# Fitting an antibody to an MmcQ/YjbR family protein

The site on this target, an MmcQ/YjbR family DNA-binding protein from the Rhizobium/Agrobacterium group, posed a problem of mixed chemistry. Its helices and loops set acidic and basic side chains among nonpolar ones such as tryptophan and proline. A binder had to cover the nonpolar surface while repaying nearby charged groups for the water it displaced.

Target sequence: MRTEDLEKWAMSLPGAVESAHFGKRDFRVGKRIFMSLPEAGRAVVKFTPDQQKLFLETEPGVCAAVPGGWGAKGWTSVYFADAEEDIIGHVMETAWRNVAPKGLLKPAHQAE

Starting antibody Fv, heavy and light variable domains: VH: QVQLQQSGAELVKPGASVKLSCKASGYTFTSYYINWVRQRPEQGLEWIGWINPSNGNTQYNEKFKGKATLTTDTSSSTAYMQLSRLTSEDSAVYFCARSRPFGPFRYWGQGTLVTVSA VL: DIVMTQSPATLSVTPGDRVSLSCRASQSILLRLHWYQQKSHESPRLLIKYGFLRASGIPSRFSGSGSGSDFTLSINSVEPEDVGVYYCQNTYELPLTFGAGTKLELK

Co-folded model of the target and the binder:
């Protein structure tokens, strides 16, 4: 997946906005970061520790814990260049759901 | 190289059952779901259901529960759909298609024509 | 069930025209929307996945846009070989559902 496709997917999520943190691009919902782009080919997303454990077991070529204390809190590196879009979409949607305001977490049926 | 080869056309009488096959090649059969889709004459596409070949788990469109039964044989890399209690409304082309769960249908079989005739 | 509404039902075009095909979901489906082309007597062919990603081998004249509940398939210069029926598909939740299709024809 190319970086511009990743960005377009992130911006499609409800309430998503692009911002920056110490010169690094990030994506937020409700002013909380759900994904950042610290360098080419690597995104960082916020999982719960249990979600991180599962992704590390099932997608070890794509996901790795961020080193140190941030990794222990669930921040996870995602190597998206060679990953299938299905995996990246699921990763991104999971991270977004973890930090989205409750008003945005209503089931899809709200779009009536 | 991925290929889904479906069984040949079927001509059956009302009330009978038919079992359609979809033989997969060119990939690891248990790594992807097999979907089944109906297309009646001059009509659109209807999703019937899917099966996970790795464990046999199925999901059906409620419209087809009791009509369609999905199975696989992992030793032959083949997915099957049995259609029961056939009526003229079941006359259609039936496709199999490969996907990840909730993913797009990248590879399709050529379709099997089922004709239900008294 | 998520209803996918496609418009127009039929679109008559001249080669070289720029065309847009509409697909609207009855609720938000994020980017879990895919586009297929079906030519006469053929299986459907995947054109666009996840609303905007062109599938492998698909000509660049095809593009997808939109998200949530409103999606568009665009052909920036129609070729005669583009004749067929175009379907959108929901894969956000079960049952998976297709639109009724848009028939693209020359004239």
């Amino acid at each position: 997946m190319r970086t511009e496709d990743l960005e377009k997917w992130a911006m499609s999520l409800p309430g998503a906005v692009e911002s920056a943190h110490f010169g690094k691009r990030d994506f937020r919902v409700g002013k909380r970061i759900f994904m950042s782009l610290p360098e080419a080919g690597r995104a960082v997303v916020k999982f719960t520790p249990d979600q991180q454990k599962l992704f590390l077991e099932t997608e070890p070529g794509v996901c790795a814990a961020v080193p140190g204390g941030w990794g222990a809190k669930g921040w996870t590196s995602v190597y998206f260049a060679d990953a299938e879009e299905d995996i990246i979409g699921h990763v991104m949607e999971t991270a977004w759901r973890n930090v989205a305001p409750k008003g945005l977490l209503k089931p899809a049926h709200q779009a009536e | 190289q991925v290929q889904l080869q479906q069984s040949g056309a079927e001509l059956v009488k009302p009330g009978a059952s038919v079992k359609l096959s979809c033989k997969a090649s060119g990939y690891t059969f248990t790594s992807y779901y097999i979907n089944w889709v109906r297309q009646r004459p001059e009509q659109g596409l209807e999703w019937i259901g899917w099966i996970n070949p790795s464990n046999g788990n199925t999901q059906y469109n409620e419209k087809f529960k009791g009509k369609a039964t999905l199975t696989t044989d992992t030793s032959s890399s083949t997915a099957y759909m049995q259609l029961s209690r056939l009526t003229s409304e079941d006359s259609a082309v039936y496709f199999c298609a490969r996907s990840r769960p909730f993913g797009p249908f990248r590879y399709w079989g050529q379709g099997t024509l089922v004709t239900v005739s008294a | 069930d998520i209803v996918m509404t496609q418009s127009p039902a039929t679109l008559s075009v001249t080669p070289g025209d720029r065309v847009s095909l509409s697909c609207r979901a009855s609720q938000s489906i994020l980017l879990r929307l895919h586009w297929y082309q079906q030519k006469s007597h053929e299986s459907p062919r995947l054109l666009i996945k996840y609303g905007f990603l062109r599938a492998s081998g698909i000509p660049s004249r095809f593009s997808g846009s939109g998200s949530g509940s409103d999606f568009t398939l665009s052909i920036n210069s129609v070729e005669p070989e583009d004749v067929g029926v175009y379907y959108c598909q929901n894969t956000y939740e079960l049952p998976l559902t297709f639109g009724a299709g848009t028939k693209l024809e020359l004239k």

All structures and binding effects described here were predicted by computer rather than measured in a laboratory. Numbering runs sequentially along each chain; antibody residues are marked heavy or light, and all others belong to the target. Each trial modified the best design so far, called the working design, and was compared with it.

## 1. Light Leu31His

Light Leu31, in CDR-L1, rested against the target's helical Trp9 and Ser12. The change to histidine seemed to hurt predicted binding badly and was dropped. The variant could not be placed reliably on the target, leaving no contacts to interpret. A flat, polar ring may have been a poor substitute for a branched hydrocarbon beside tryptophan.

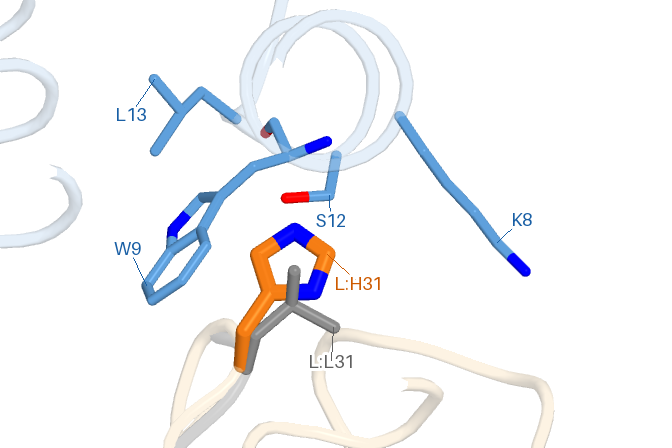
Light Leu31His overlaid on the earlier design's pose, with the old side chain gray, the new one orange, and target Lys8, Trp9, Ser12 and Leu13 blue. The close-ups each come from a single predicted structure, whose polar contacts are dashed; the text goes by what most predictions agree on, which may be fewer bonds.

## 2. Light Arg32His

Light Arg32, next along the loop, formed a salt bridge with the target's Glu93. With histidine there, the antibody's predicted hold tightened, and this became the working design. Light His32 both hydrogen-bonded to Glu93 and lay against it, while heavy Arg100 stopped resting on Asp86. The compact ring perhaps fitted better than a long, flexible arginine, which is also costly to strip of water.

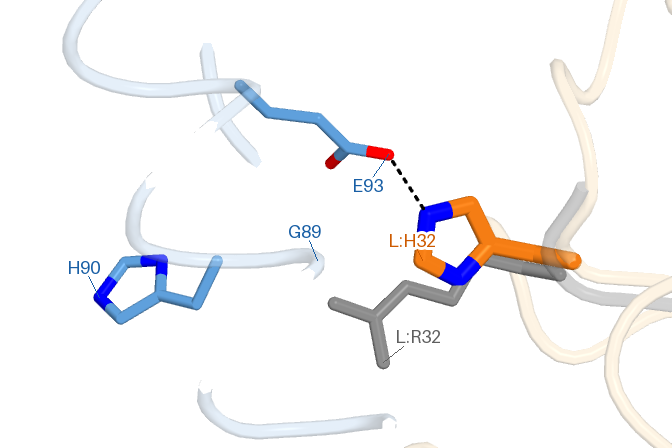
Light Arg32His with target Gly89, His90 and Glu93.

## 3. Heavy Arg106Lys and light His32Arg

Heavy Arg106, in CDR-H3, had no lasting contact with the target, whereas light His32 engaged Glu93. With lysine and arginine in their respective places, the predicted interface was much poorer, and neither was kept. Heavy Lys106 stayed clear of the target. Light Arg32 restored the Glu93 salt bridge, but heavy Arg100 lost one with Asp86. Undoing the previous gain probably contributed, though the lysine may have too.

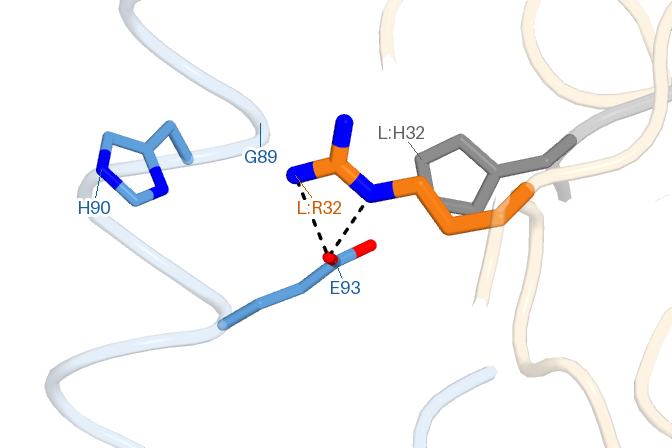
Light His32Arg with target Gly89, His90 and Glu93.

## 4. Light Ser28Lys and light Leu94Phe

Light Ser28, in CDR-L1, made no consistent contact, and light Leu94, in CDR-L3, only grazed the target's His109. The two changes seemed to do little to predicted binding, so the working design stood. Light Lys28 brushed Lys106, and light Phe94 found no regular partner. Both positions probably lay too near the rim for these side chains to matter.

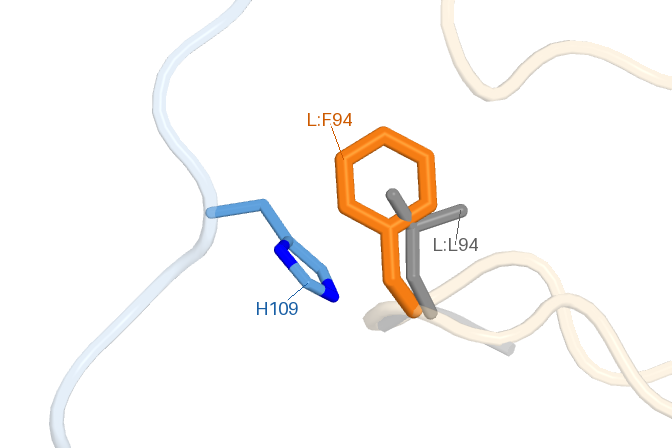
Light Leu94Phe with target His109.

## 5. Light Phe52Lys

Light Phe52, in CDR-L2, lay across the target's helical Asp5 and Lys8. With lysine, the modelled hold loosened sharply, and the change was discarded. No trustworthy bound arrangement emerged. Although lysine could in principle pair with Asp5, it probably sacrificed a useful flat surface while bringing positive charge close to Lys8.

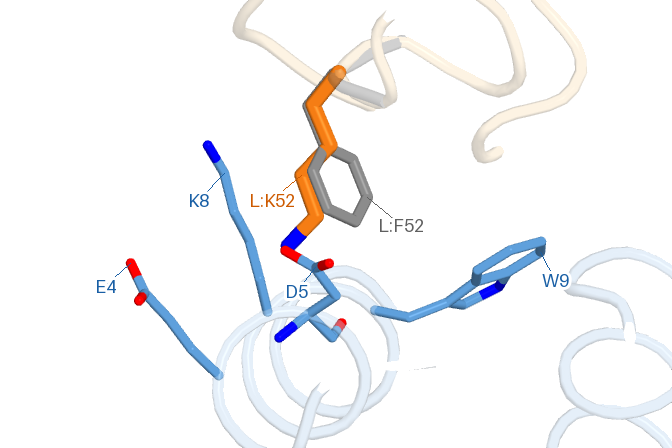
Light Phe52Lys overlaid on the earlier design's pose, with target Glu4, Asp5, Lys8 and Trp9.

## 6. Heavy Asn52Arg and light His32Arg

Heavy Asn52, in CDR-H2, had no regular target partner, and light His32 still hydrogen-bonded to Glu93. Replacing both with arginine gave a far worse predicted interface, and the pair was set aside. Heavy Arg52 remained unengaged, light Arg32 bridged to Glu93, and heavy Arg100 settled against Asp86. Arginine at light 32 had now trailed histidine in three comparisons, suggesting that complementary charge mattered less here than fit.

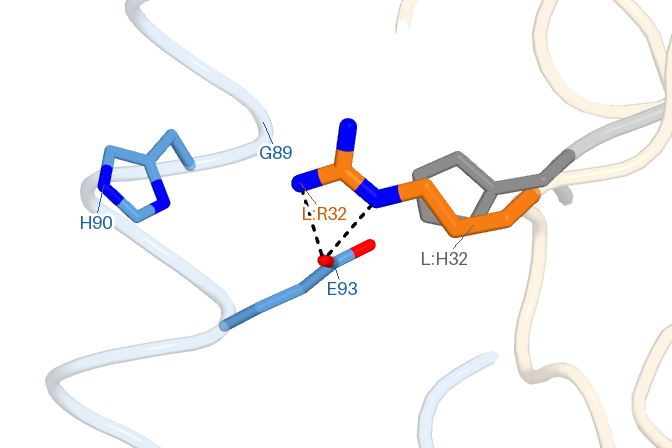
Light His32Arg beside target Gly89, His90 and Glu93.

## 7. Light Gln27Asp and light Ser28Gln

In CDR-L1, light Gln27 just reached the target's loop residue Lys106, while light Ser28 was unengaged. The paired changes seemed to help predicted binding, and both entered the working design. Light Asp27 formed a salt bridge with Lys106, and light Gln28 skimmed Pro14 and Lys106. A carboxylate facing lysine offered a plausible explanation, but neither change was tested alone.

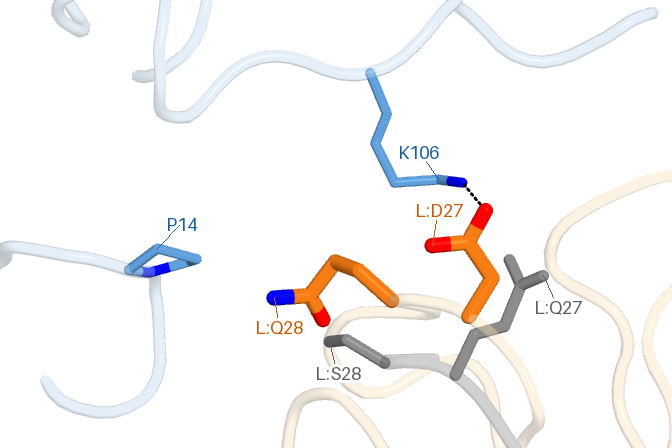
Light Gln27Asp and Ser28Gln with target Pro14 and Lys106.

## 8. Light Asp27Glu and light Leu31Phe

Light Asp27 paired with Lys106, and light Leu31 sat against Trp9 and Ser12. With both enlarged, the predicted hold loosened greatly, and neither change survived. Light Glu27 lost the salt bridge, while light Phe31 left Ser12 and touched Trp9, Leu13, Gly89 and Glu93.

Elsewhere, heavy Tyr32 gained a hydrogen bond to Glu84 and light Tyr50 one to Asp86, while heavy Arg100 traded its Asp86 salt bridge for simple contact. The bulky ring may have shifted the interface, although the lost Lys106 pairing could also have mattered.

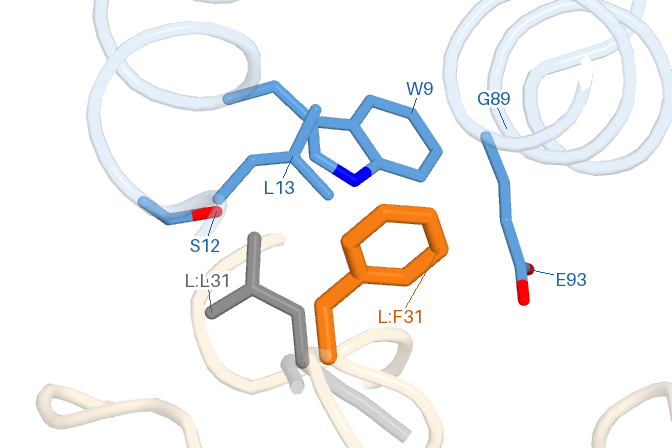
Light Leu31Phe with target Trp9, Ser12, Leu13, Gly89 and Glu93.

## 9. Heavy Asn52Asp and light Asp27Ser

Heavy Asn52 stood apart from the target, and light Asp27 held its salt bridge with Lys106. The predicted interface after both changes was about as good as that of the working design, which was retained. Heavy Asp52 found no partner, but light Ser27 hydrogen-bonded to Lys106. A short polar group that reached the lysine apparently could serve without a full charge.

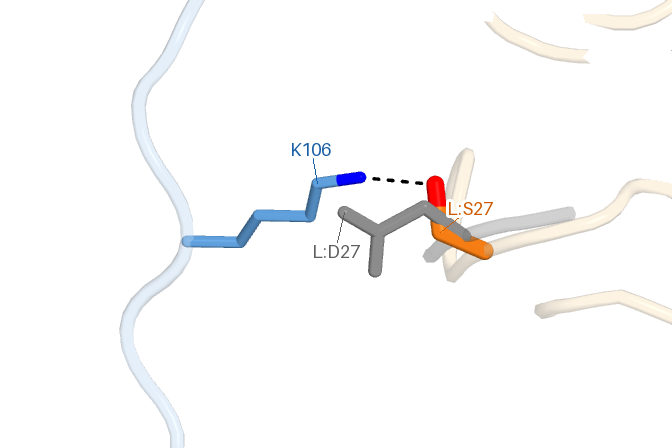
Light Asp27Ser with target Lys106.

## 10. Light Phe52Met and light Leu94Ile

Light Phe52 covered Asp5 and Lys8, while light Leu94 now had no persistent contact. These changes seemed to hurt predicted binding severely and were rejected. Light Met52 touched Lys8 and Trp9 but left Asp5, light Ile94 made no lasting contact, and heavy Arg100 came to rest on Asp86. Read alongside the lysine trial, this suggested that a flexible chain could not replace the ring, though the isoleucine's share was unknown.

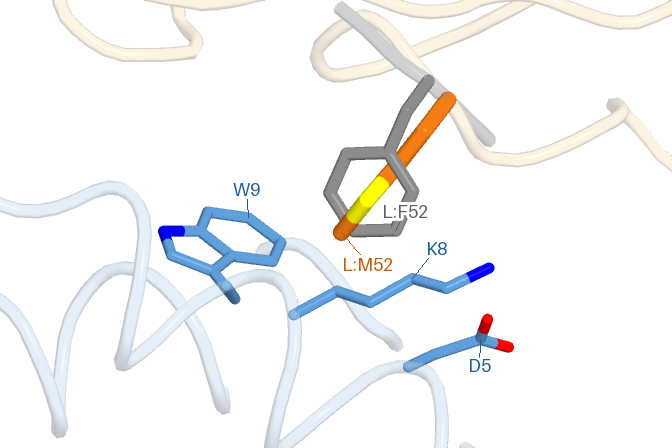
Light Phe52Met with target Asp5, Lys8 and Trp9.

## 11. Heavy Phe102Tyr and heavy Pro104Ala

In CDR-H3, heavy Phe102 lay along the target's His109, Gln110 and Ala111, while heavy Pro104 had no consistent partner. With both changes, the predicted hold tightened, giving a new working design. Heavy Tyr102 kept all three neighbors and added a hydrogen bond to the Gln110 backbone; heavy Ala104 stayed unengaged. Light Tyr50 gained a hydrogen bond to Asp86 as heavy Arg100 lost its salt bridge there. The added hydroxyl may have helped, but so might a loop relieved of proline's constraint.

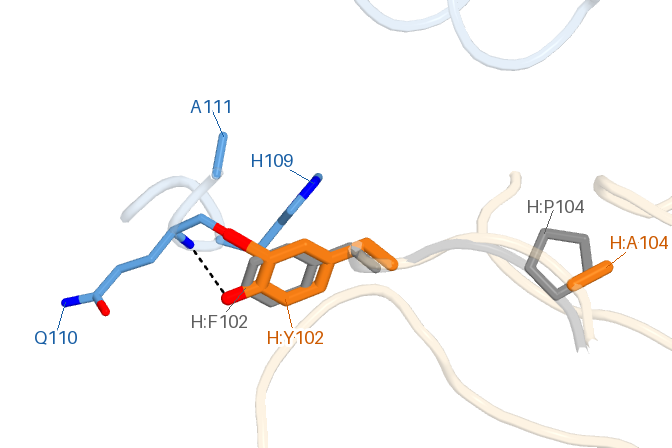
Heavy Phe102Tyr and Pro104Ala with target His109, Gln110 and Ala111.

## 12. Light Leu30Ala

Light Leu30, in CDR-L1, nestled against the target's Pro14 and Glu93. Alanine gave a much weaker predicted interface and was not kept. Light Ala30 merely grazed Ser12. Light Phe52 and light Leu53 lost contact with Trp9, and light Tyr92 lost its Arg97 hydrogen bond. Light Tyr92 now touched Lys106, and heavy Arg100 touched Asp86. Such widespread shifts suggested that leucine's nonpolar bulk helped seat the whole light chain.

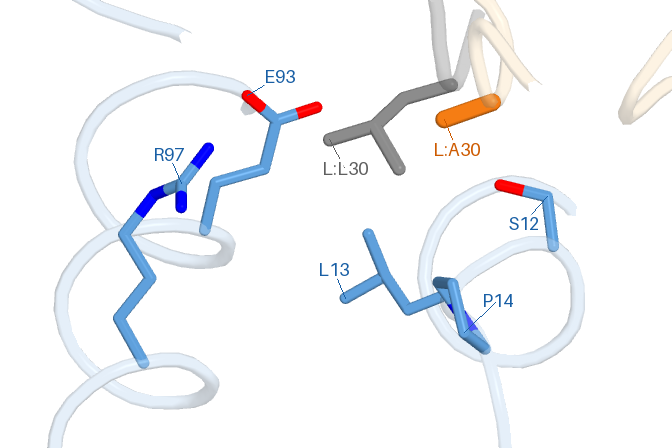
Light Leu30Ala with target Ser12, Leu13, Pro14, Glu93 and Arg97.

## 13. Heavy Tyr102Met and light Leu31Tyr

Heavy Tyr102 lined His109 through Ala111, and light Leu31 contacted Trp9 and Ser12. Together, the changes seemed to hurt predicted binding greatly, leaving the working design in place. Heavy Met102 retained only His109. Light Tyr31 touched Trp9, Leu13, Gly89 and Glu93, hydrogen-bonding to Glu93 and the Gly89 backbone. These new bonds did not rescue the pair; the lost loop contacts, an oversized ring at light 31, or both may have outweighed them.

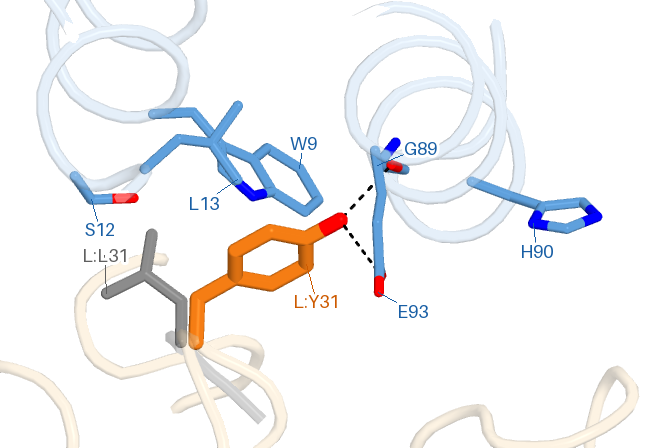
Light Leu31Tyr with target Trp9, Ser12, Leu13, Gly89, His90 and Glu93.

## 14. Light Tyr50Asn

Light Tyr50, in CDR-L2, leaned on Trp9 and Asp86 and hydrogen-bonded to the latter. With asparagine, the predicted hold loosened, and tyrosine was retained. Light Asn50 still touched Trp9 but lost Asp86, while light Tyr92 gained contact with Lys106. Asparagine was probably too short to serve both the aromatic and the acidic neighbor.

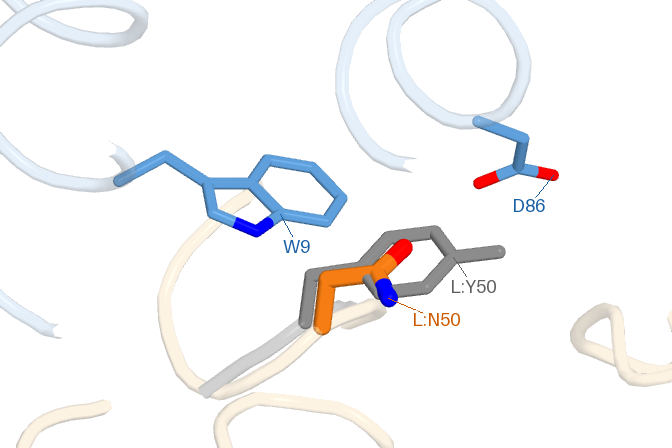
Light Tyr50Asn with target Trp9 and Asp86.

## 15. Light Leu30Arg

Light Leu30 again started against Pro14 and Glu93. Arginine made the predicted interface far worse and was discarded. The variant had no dependable placement, so any explanation was tentative. Despite the nearby glutamate, a long cation perhaps fitted poorly beside Pro14 and the target's own Arg97. Together with the alanine result, this pointed to a need for medium-sized nonpolar bulk.

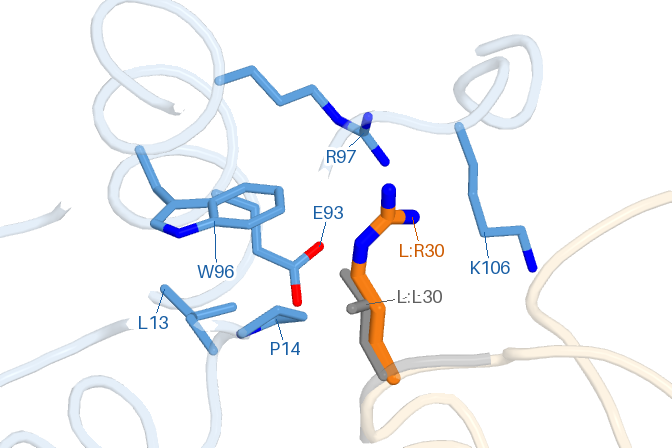
Light Leu30Arg overlaid on the earlier design's pose, with target Leu13, Pro14, Glu93, Trp96, Arg97 and Lys106.

## 16. Heavy Tyr102Ser and light Leu31Phe

Heavy Tyr102 ran along His109 through Ala111, and light Leu31 met Trp9 and Ser12. This pair seemed to hurt predicted binding and was not adopted. Heavy Ser102 kept only a hydrogen bond to Gln110, and light Phe31 touched Trp9, Leu13 and Gly89. Light His32 stopped lying against Glu93, though other contacts appeared, including light Leu30 with Trp96. Lost aromatic surface at one position and excess bulk at the other could each have contributed.

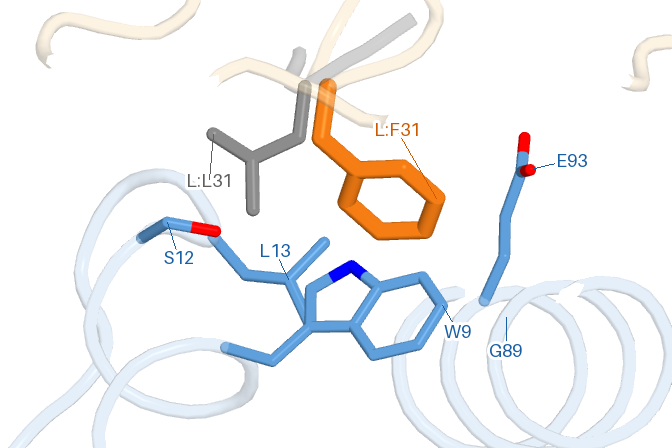
Light Leu31Phe with target Trp9, Ser12, Leu13, Gly89 and Glu93.

## The final design and what the target favored

The best design came from trial 11 and carried light Gln27Asp, Ser28Gln and Arg32His with heavy Phe102Tyr and Pro104Ala. Its interface was modelled confidently, and its predicted binding was far better than at the start.

Final sequences: VH: QVQLQQSGAELVKPGASVKLSCKASGYTFTSYYINWVRQRPEQGLEWIGWINPSNGNTQYNEKFKGKATLTTDTSSSTAYMQLSRLTSEDSAVYFCARSRPYGAFRYWGQGTLVTVSA VL: DIVMTQSPATLSVTPGDRVSLSCRASDQILLHLHWYQQKSHESPRLLIKYGFLRASGIPSRFSGSGSGSDFTLSINSVEPEDVGVYYCQNTYELPLTFGAGTKLELK

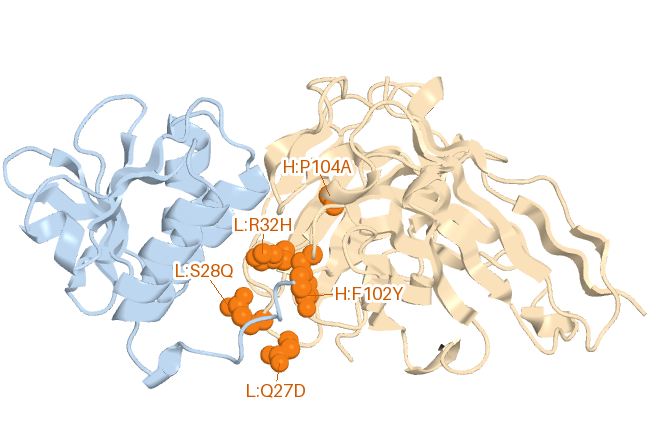
The final complex, with the target pale blue, the antibody pale orange, and side chains differing from the start as orange spheres.

The predictions favored a closely fitted light-chain core. This meant leucine at light 30 against Pro14 and Glu93, leucine at light 31 against Trp9 and Ser12, and histidine at light 32 for Glu93. Aromatic rings were preferred at light 50, where tyrosine spanned Trp9 and Asp86, and at light 52, where phenylalanine covered Asp5, Lys8 and Trp9.

Around that core, the predictions favored aspartate or serine at light 27 for Lys106 and, on evidence from paired changes, tyrosine at heavy 102 along His109 through Ala111. Heavy Arg100 paired with Glu84, light Lys49 with Glu85, and light Tyr92 with Arg97, while light Leu53 touched Asp5, Trp9 and Glu85; these four positions were never varied.

The predictions argued against positive side chains at light 30 or 52, arginine at light 32, and shrinking light 30 or 50. Every variant with a ring at light 31, or without one at light 52 or heavy 102, also fared worse, though most carried a second change. Overall, the modelled target favored side chains of the proper size and shape over a tempting salt bridge or a longer list of contacts.